# Changing a minibinder against a Duganella lipocalin-like domain-containing protein

The target is a lipocalin-like domain-containing protein from Duganella, possibly a single domain of it.

Target sequence: MRQLKLLLPWLLCATAGHASACAINEQDLLQSWSRSKGGDFEEFKLAREGGVRSFSSFLDHRLEMTGSWTFTKCLLHVANGSNAKLSVDYKVVSLDKGVLTLQDRDSGETSVYKRLR

Starting binder: QIVGVDVSGFNPSYSALRLLLKEFIRENAGTGKSRAELEEIFREIYQDLLERYREERRRREERERQ

Folding the sequences together gives this model.
Amino acid sequence: MRQLKLLLPWLLCATAGHASACAINEQDLLQSWSRSKGGDFEEFKLAREGGVRSFSSFLDHRLEMTGSWTFTKCLLHVANGSNAKLSVDYKVVSLDKGVLTLQDRDSGETSVYKRLR
Amino acid sequence: QIVGVDVSGFNPSYSALRLLLKEFIRENAGTGKSRAELEEIFREIYQDLLERYREERRRREERERQ
């Protein structure tokens, strides 16, 4: 089959699509976020400084909870700083024009956040 | 069959309590109980922790009014 050499480029395209499995850049998550709909937090901030990924939540503009986060393949993991078992896993469904949409991986519930300026 | 989540040294807050509920539900997913049933059991098991949270919030609000 003269098409066998062409199949390899298609396989490479499939692996290249593998590299775009998450179009959301971690850098764009490094903001403060305010609840527009649903969600476990009224307001939260994701920061990365010196390789440390810190999470802070706020209620009535006061610090409420601190912890850590990770982001891999559109999965955002948030954990309490004192007890890492106290955690939540989100799929980052979309991030567009300062609107962040999350889905709780366990419950399937959707939440929407707006970027704070 | 209900498994409690250890809360030794836990400092309750609204979001931390929501995460505690999520872990409680995960630990007890194999019981066959509904989410609503597990939420009710959660409130019963952790009622002292929840009352401590409400009391601490109340005391903070009083200090801020002074």
């Amino acid at each position: 089959m003269r098409q066998l050499k062409l199949l390899l480029p298609w396989l490479l395209c499939a692996t290249a699509g593998h590299a775009s499995a998450c179009a959301i850049n971690e850098q764009d998550l490094l903001q403060s976020w305010s609840r527009s709909k649903g969600g476990d937090f009224e307001e939260f901030k994701l920061a990365r400084e010196g390789g440390v990924r810190s999470f802070s939540s706020f209620l009535d503009h006061r610090l409420e909870m601190t912890g850590s986060w990770t982001f891999t393949k559109c999965l955002l993991h948030v954990a309490n700083g004192s007890n890492a078992k106290l955690s939540v896993d989100y799929k980052v469904v979309s991030l567009d024009k300062g609107v962040l949409t999350l889905q709780d991986r366990d419950s399937g519930e959707t939440s929407v956040y707006k970027r704070l300026r | 069959q209900i498994v409690g989540v250890d809360v030794s040294g836990f400092n309750p807050s609204y979001s931390a309590l929501r995460l505690l509920l999520k872990e409680f539900i995960r630990e007890n997913a194999g019981t066959g109980k509904s989410r609503a049933e597990l939420e009710e059991i959660f409130r019963e098991i952790y009622q002292d922790l929840l009352e401590r949270y409400r009391e601490e919030r109340r005391r903070r609000e009083e200090r801020e009014r002074q």

All structures and binding outcomes here are computational predictions, not measurements, and would need to be confirmed by experiment.

## Ala16 to leucine, Arg26 to lysine

With leucine in place of Ala16 and lysine in place of Arg26, the binder ranks worse than the starting design, which remains the reference, the best design so far. In the binder's first helix, Ala16 rests against target Met65, while Arg26 hydrogen-bonds to the backbone of target Lys85 and Ser87 and pairs with target Asp106. Both replacements merely graze the target. Lysine keeps the charge but lacks arginine's branched array of hydrogen-bond donors, and leucine may be too bulky.

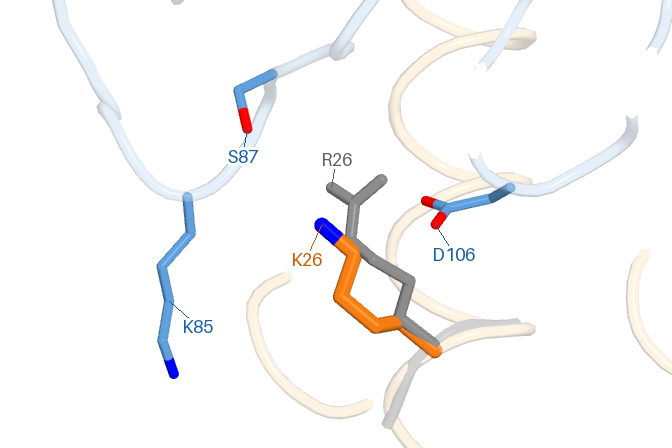
Lysine in place of Arg26 near target Lys85, Ser87 and Asp106, with the old side chain gray, the new one orange and target residues blue. Here and below, any dashes link polar atoms that lie close in one sampled model; the description keeps to bonds found in a majority of the models.

## Lys22 to serine, Glu64 to methionine

Serine in place of Lys22 and methionine in place of binder Glu64 are predicted to be very damaging, and are dropped. Lys22 lies against target Val88 and forms salt bridges with target Asp40 and Asp104; Glu64, in the second helix, pairs with target Arg62. Neither replacement can form such bridges, but the candidate has no reliable bound model to show which loss matters.

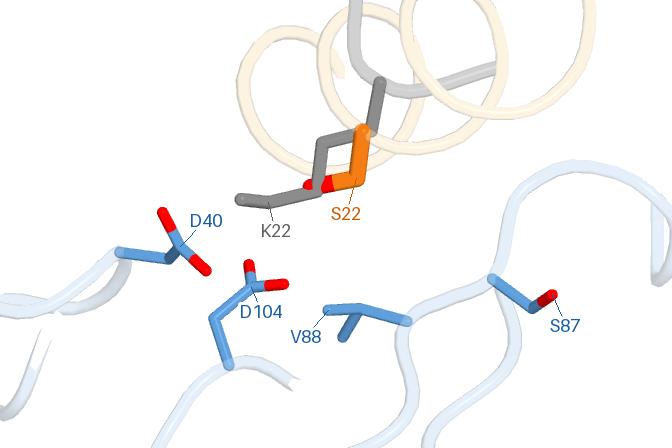
Serine in place of Lys22, with target Asp40, Ser87, Val88 and Asp104.

## Ser13 to threonine, Glu23 to leucine

Threonine in place of Ser13 and leucine in place of Glu23 are predicted to be advantageous, and this candidate becomes the reference. Thr13, just before the first helix, keeps serine's contact with target Glu64 and adds a hydrogen bond. Leu23 covers target Lys85 as well as Leu86, a largely hydrocarbon surface that plausibly suits it better than a carboxylate. Binder Arg18 gains a salt bridge to target Glu109, while Arg26 loses its own to target Asp106.

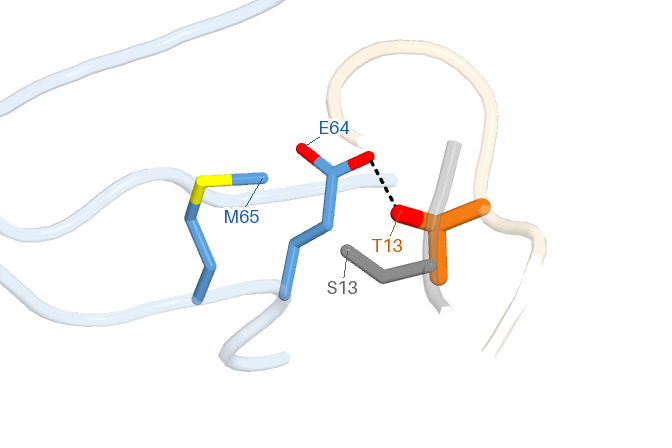
Threonine in place of Ser13, with target Glu64 and Met65.

## Arg18 to leucine, Leu20 to isoleucine, Leu23 to methionine

A candidate with leucine in place of Arg18, isoleucine in place of Leu20 and methionine in place of Leu23 ranks far worse. Ile20 and Met23 keep their predecessors' partners on the target's Lys85–Leu86 loop. Leu18 still touches target Asp40 but cannot form salt bridges to it or to Glu109. Placing a nonpolar group against this acidic patch is a likely cost, although the changes cannot be separated.

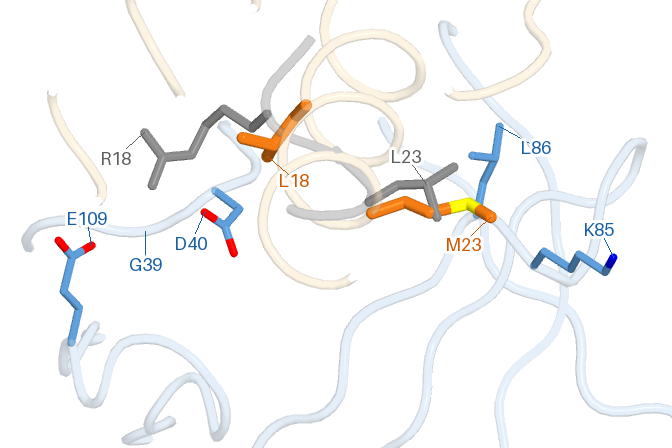
Leucine in place of Arg18 and methionine in place of Leu23, with target Gly39, Asp40, Lys85, Leu86 and Glu109.

## Leu19 to arginine, Glu64 to proline

Predicted binding is much weaker with arginine in place of Leu19 and proline in place of binder Glu64, and no dependable complex emerges. Leu19 nestles among target Phe41, Met65, Leu86 and Val88, where a charged group would probably be poorly accommodated. Proline removes an acid lying near target Asp60, but may also disturb the end of the binder's second helix.

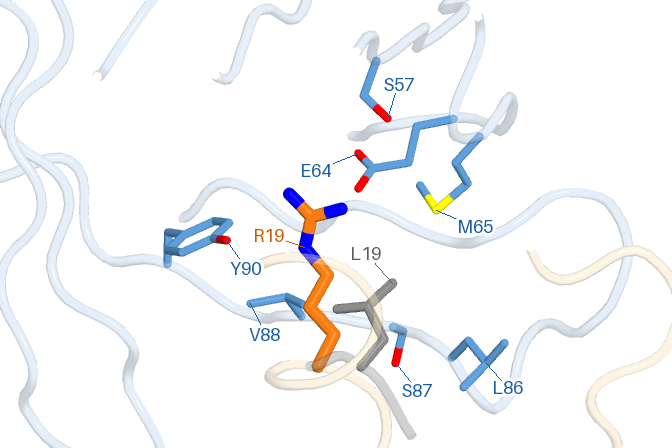
Arginine in place of Leu19, with target Ser57, Glu64, Met65, Leu86, Ser87, Val88 and Tyr90.

## Leu20 to methionine, Leu23 to glutamate

Methionine in place of Leu20, together with glutamate in place of Leu23, ranks far below the reference. Met20 still meets target Leu86, whereas Glu23 touches only target Lys85, without forming a salt bridge. Binder Thr13 also loses its hydrogen bond to target Glu64, and Leu19 its contact with target Phe41. The return of an acid at 23 may unsettle the helix's fit.

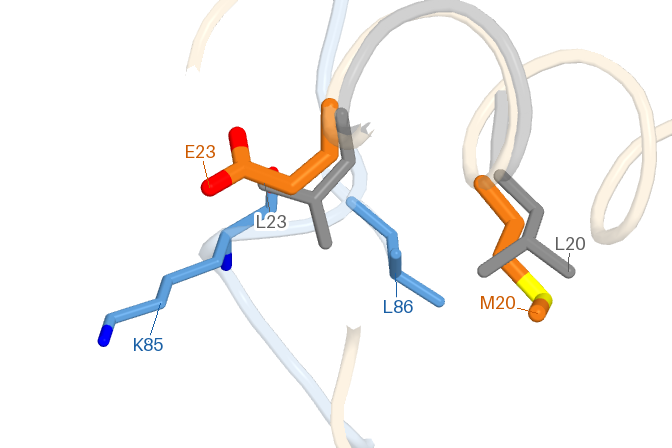
Methionine in place of Leu20 and glutamate in place of Leu23, with target Lys85 and Leu86.

## Arg26 to asparagine, Arg35 to aspartate

Asparagine in place of Arg26 and aspartate in place of binder Arg35 are predicted to be strongly damaging. Asn26 hydrogen-bonds to target Asp106 but gives up arginine's bonds to target Lys85 and Ser87, probably for lack of reach. Arg35, in the second helix, only brushes target Ser107, and Asp35 makes no lasting contact. Both changes also make the binder less positive near an acidic surface.

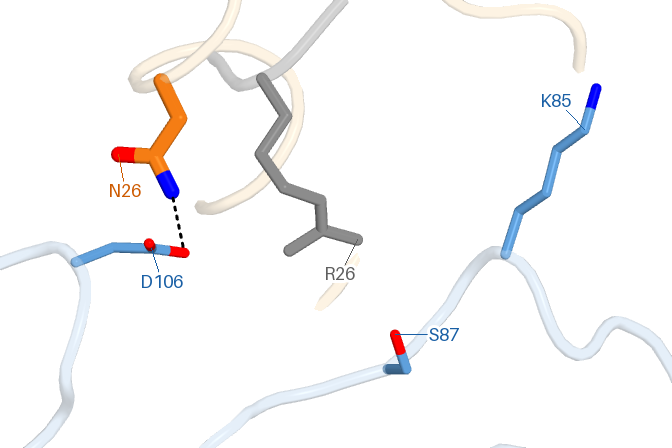
Asparagine in place of Arg26, with target Lys85, Ser87 and Asp106.

## Thr13 to tryptophan, Arg18 to aspartate, Arg60 to tyrosine

The binder is predicted to bind far more weakly with tryptophan in place of Thr13, aspartate in place of Arg18 and tyrosine in place of Arg60. Lacking a credible bound structure, the explanation rests on the old contacts. Tryptophan removes the hydroxyl beside target Glu64, aspartate would face the like charges of target Asp40 and Glu109, and tyrosine cannot form Arg60's salt bridge to target Asp60.

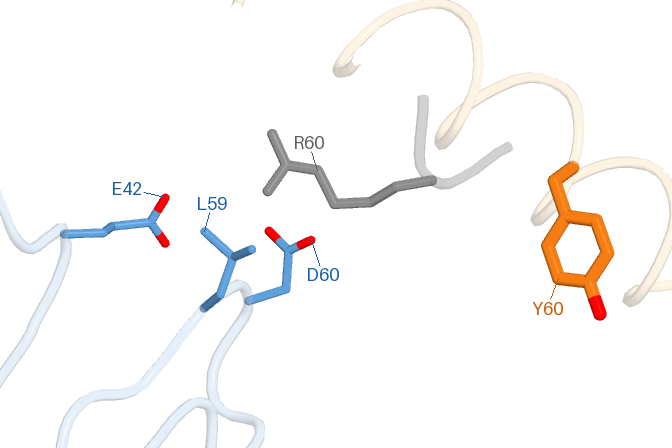
Tyrosine in place of Arg60, laid onto the reference's pose, with target Glu42, Leu59 and Asp60.

## Leu20 to methionine, Leu23 to glutamate, Arg35 to leucine

Combining methionine in place of Leu20, glutamate in place of Leu23 and leucine in place of binder Arg35 gives a far worse ranking. Met20 and Glu23 both touch target Leu86, but Glu23 loses target Lys85, and Leu35 finds no stable partner. Binder Thr13 again loses its hydrogen bond to target Glu64. The first two changes already fare badly together, so Leu35 is not needed to explain the result.

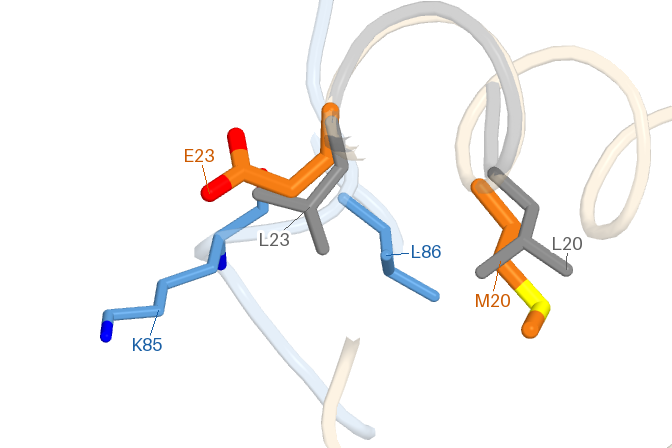
Methionine in place of Leu20 and glutamate in place of Leu23, beside target Lys85 and Leu86.

## Ser15 to alanine, Arg18 to lysine, Arg60 to glutamine

Alanine in place of Ser15, lysine in place of Arg18 and glutamine in place of Arg60 are predicted to be tolerated, leaving the reference unchanged. Ala15 loses serine's side-chain hydrogen bonds but fits against target Phe41 and Met65 and keeps the backbone bond to target Glu64. Lys18 touches target Asp40 without salt bridges, and Gln60 trades the pairing with target Asp60 for a hydrogen bond to target Arg62. Small size at 15 and positive charge at 18 may matter more than the individual bonds.

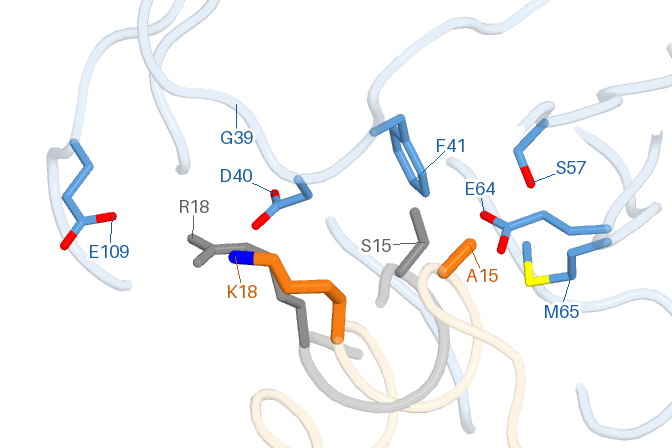
Alanine in place of Ser15 and lysine in place of Arg18, with target Gly39, Asp40, Phe41, Ser57, Glu64, Met65 and Glu109.

## Phe10 to tyrosine, Tyr14 to serine

With tyrosine in place of Phe10 and serine in place of Tyr14, the candidate ranks much worse. Tyr10, in the binder's loop, keeps the contact with target Leu86. At the start of the first helix, Tyr14 hydrogen-bonds to target Arg35 and, through its backbone, to target Glu64. Ser14 loses both bonds and scarcely meets Glu64, suggesting that the long aromatic side chain helps seat this end of the helix.

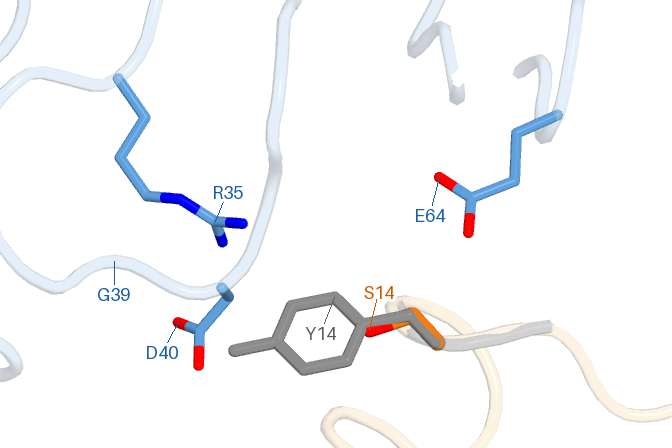
Serine in place of Tyr14, with target Arg35, Gly39, Asp40 and Glu64.

## Phe10 to isoleucine, Leu23 to serine, Glu64 to aspartate

Isoleucine in place of Phe10, serine in place of Leu23 and aspartate in place of binder Glu64 yield a candidate predicted to bind more tightly, and all three changes are carried forward. Ile10 touches target Asn83 as well as Leu86. Ser23 exchanges nonpolar contact for hydrogen bonds to the backbone of target Lys85 and Ser87, which a short hydroxyl-bearing side chain can approach closely. Asp64 makes no lasting contact, perhaps easing repulsion from target Asp60.

Elsewhere, binder Asp6 gains a backbone hydrogen bond to target Asn83, and Tyr14 settles against target Leu59. The improvement cannot be assigned to any single change.

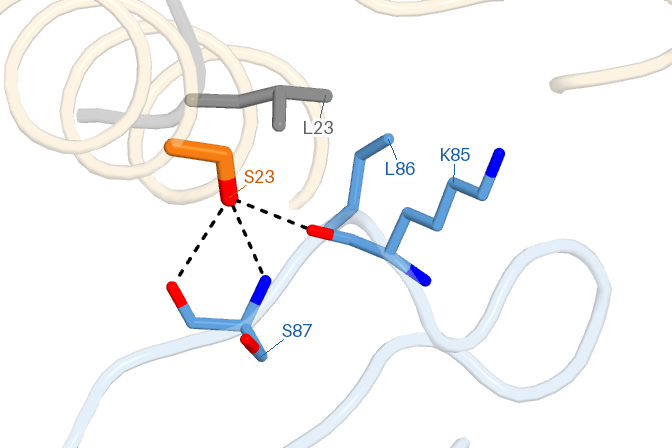
Serine in place of Leu23, with target Lys85, Leu86 and Ser87.

## Leu20 to asparagine, Lys22 to leucine

Asparagine in place of Leu20 and leucine in place of Lys22 rank far below the new reference, with no trustworthy binding arrangement. Asparagine would present a polar amide to target Leu86, while leucine would put hydrocarbon where lysine pairs with target Asp40 and Asp104. Either mismatch could be responsible.

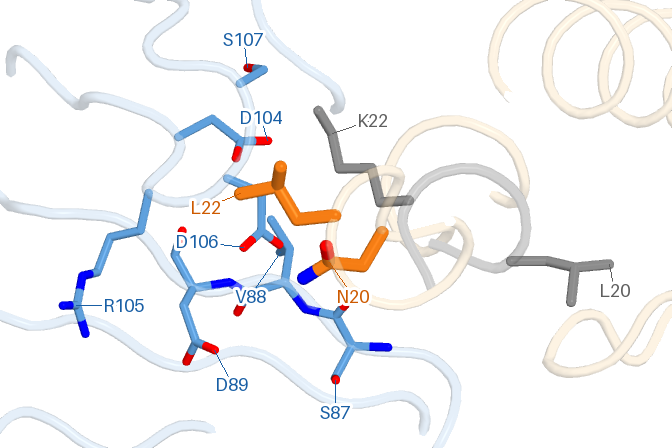
Asparagine in place of Leu20 and leucine in place of Lys22, laid onto the reference's pose, with target Ser87, Val88, Asp89, Asp104, Arg105, Asp106 and Ser107.

## Leu20 to methionine, Arg26 to histidine

Methionine in place of Leu20 and histidine in place of Arg26 are predicted to weaken binding. Met20 preserves the contact with target Leu86. In this reference, Arg26 both hydrogen-bonds to target Ser87 and forms a salt bridge with target Asp106; the shorter, mostly neutral histidine only touches and hydrogen-bonds to Asp106. Arginine's ability to span both sites seems useful, though methionine may share the cost.

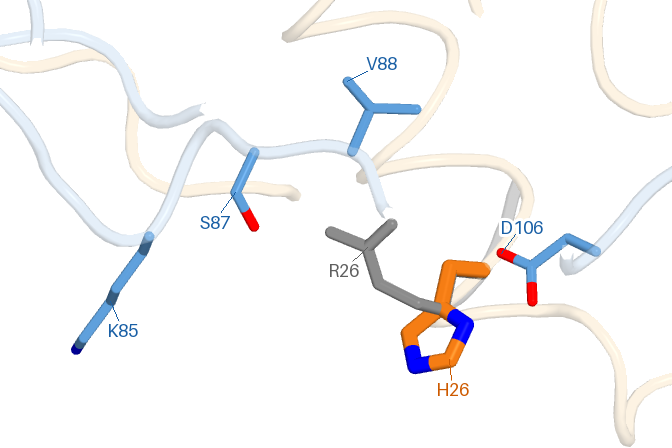
Histidine in place of Arg26, with target Lys85, Ser87, Val88 and Asp106.

## Asp6 to serine, Ser15 to valine

Serine in place of Asp6 and valine in place of Ser15 are predicted to do considerable damage. Ser6 retains the backbone bond to target Asn83. Val15 loses serine's side-chain hydrogen bonds to target Ser57 and Glu64, along with its contact with target Phe41, and neighbouring Thr13 and Tyr14 lose hydrogen bonds too. Since alanine was tolerated at 15 earlier, valine's branched bulk is a likelier problem than the missing hydroxyl.

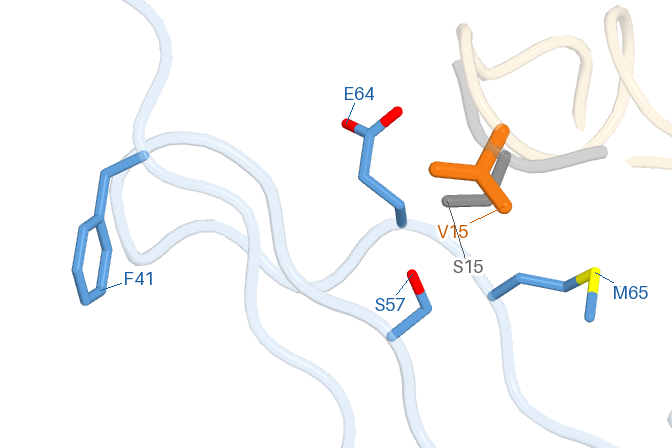
Valine in place of Ser15, with target Phe41, Ser57, Glu64 and Met65.

## Lys22 to serine, Arg60 to aspartate

With serine in place of Lys22 and aspartate in place of Arg60, the candidate ranks about level, and the reference stays. Ser22 gives up the salt bridges to target Asp40 and Asp104 but keeps touching target Val88 and hydrogen-bonds to the backbone of target Ser87. Binder Asp60 has no steady partner, while Arg26 gains a salt bridge to target Asp89. Lys22 is thus replaceable here, so the earlier poor result with Ser22 may reflect its companion change or the different reference.

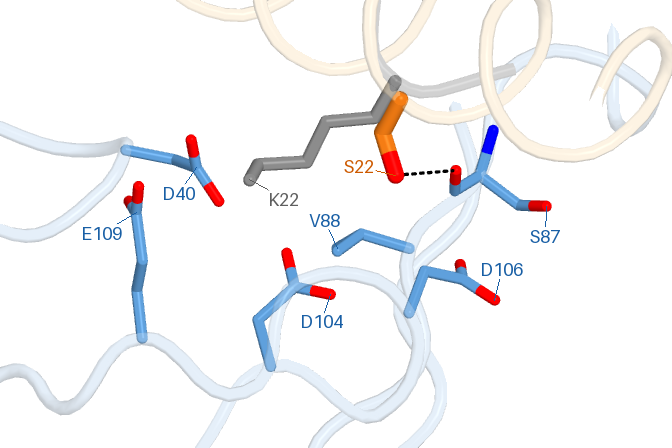
Serine in place of Lys22, with target Asp40, Ser87, Val88, Asp104, Asp106 and Glu109.

## Thr13 to isoleucine, Leu19 to alanine, Leu20 to valine

Far weaker binding is predicted for isoleucine in place of Thr13, alanine in place of Leu19 and valine in place of Leu20, and the complex cannot be modelled with confidence. Isoleucine lacks threonine's hydroxyl for target Glu64. Alanine would leave largely empty the hollow that Leu19 fills among target Phe41, Met65, Asn80, Leu86, Ser87 and Val88, and valine offers less reach toward Leu86. The hydrophobic centre of the interface is probably undermined.

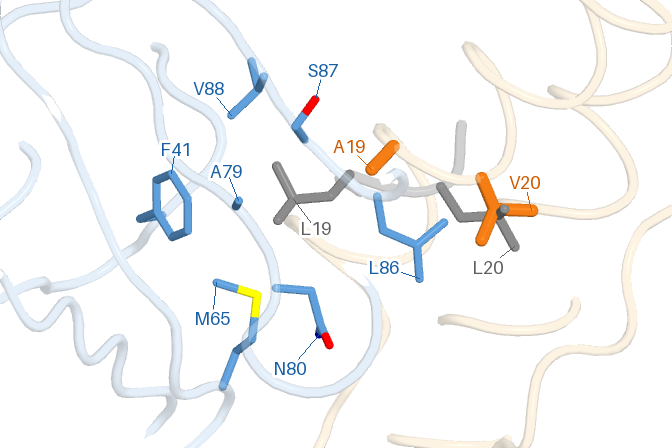
Alanine in place of Leu19 and valine in place of Leu20, with target Phe41, Met65, Ala79, Asn80, Leu86, Ser87 and Val88.

## Arg18 to lysine, Glu55 to arginine, Arg60 to glutamate

Lysine in place of Arg18, arginine in place of Glu55 and glutamate in place of Arg60 are predicted to be tolerated, but do not displace the reference. Lys18 again touches target Asp40 without a salt bridge, and neither residue at binder position 55 engages the target. Glu60 pairs with target Arg62 where arginine paired with target Asp60. These neighbouring opposite charges apparently offer a partner to either sign.

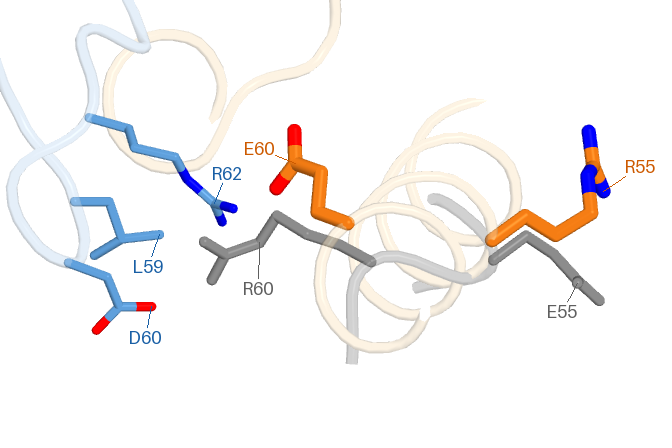
Arginine in place of Glu55 and glutamate in place of Arg60, with target Leu59, Asp60 and Arg62.

## Tyr14 to glutamine, Ser15 to valine

Glutamine in place of Tyr14 and valine in place of Ser15 rank worse. Both keep their backbone bonds to target Glu64, but Gln14 loses tyrosine's hydrogen bond to target Arg35 and its contact with target Leu59. Val15 touches target Phe41 and Met65, yet binder Thr13 loses its hydrogen bonds to target Glu64 and Leu19 parts from Phe41. This echoes the previous valine candidate and suggests crowding.

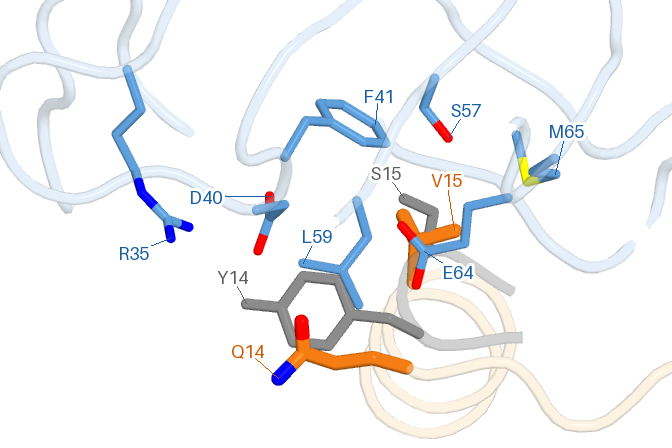
Glutamine in place of Tyr14 and valine in place of Ser15, with target Arg35, Asp40, Phe41, Ser57, Leu59, Glu64 and Met65.

## The resulting design

The best design carries isoleucine in place of Phe10, threonine in place of Ser13, serine in place of Glu23 and aspartate in place of binder Glu64. It ranks far better than the start, and its interface is predicted with confidence.

Final binder: QIVGVDVSGINPTYSALRLLLKSFIRENAGTGKSRAELEEIFREIYQDLLERYREERRRREERDRQ

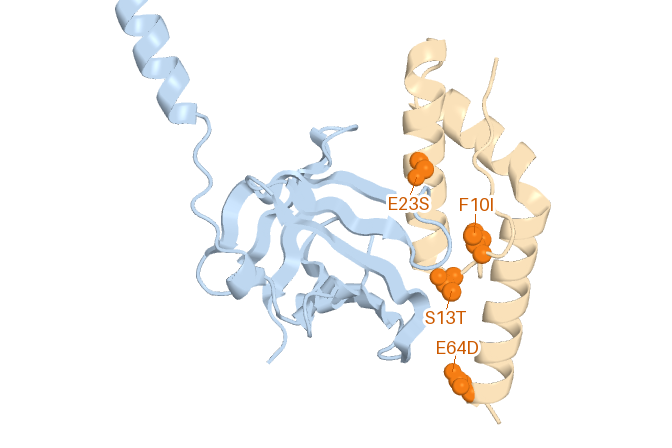
The whole final complex, with the target pale blue, the binder pale orange and side chains that differ from the start as orange spheres.

## What the target asks of a binder

The predictions favor an interface carried by the binder's first helix and the loop before it, although every candidate combines changes and single-position preferences are inferred. At the centre, they favor leucine at 19, filling the hollow lined by target Phe41, Met65, Leu86 and Val88, with Leu20 and Ile10 against target Leu86. Around target Glu64 they favor threonine at 13, tyrosine at 14 to reach target Arg35 and Leu59, and a small residue, serine or alanine, at 15. They also lean toward keeping position 16 small.

Along the acidic edge, the predictions favor arginine or lysine at 18 beside target Asp40, and arginine at 26 to span target Ser87 and Asp106. Serine at 23 suits the backbone of target Lys85 and Ser87. Position 22 accepts lysine or, in one setting, serine, while positions 55 and 60 in the second helix appear permissive.

The predictions argue against a charged or much smaller side chain at 19, a polar one at 20, branched bulk at 15, a nonpolar or acidic residue at 18, glutamate at 23, and giving up Tyr14 or Arg26.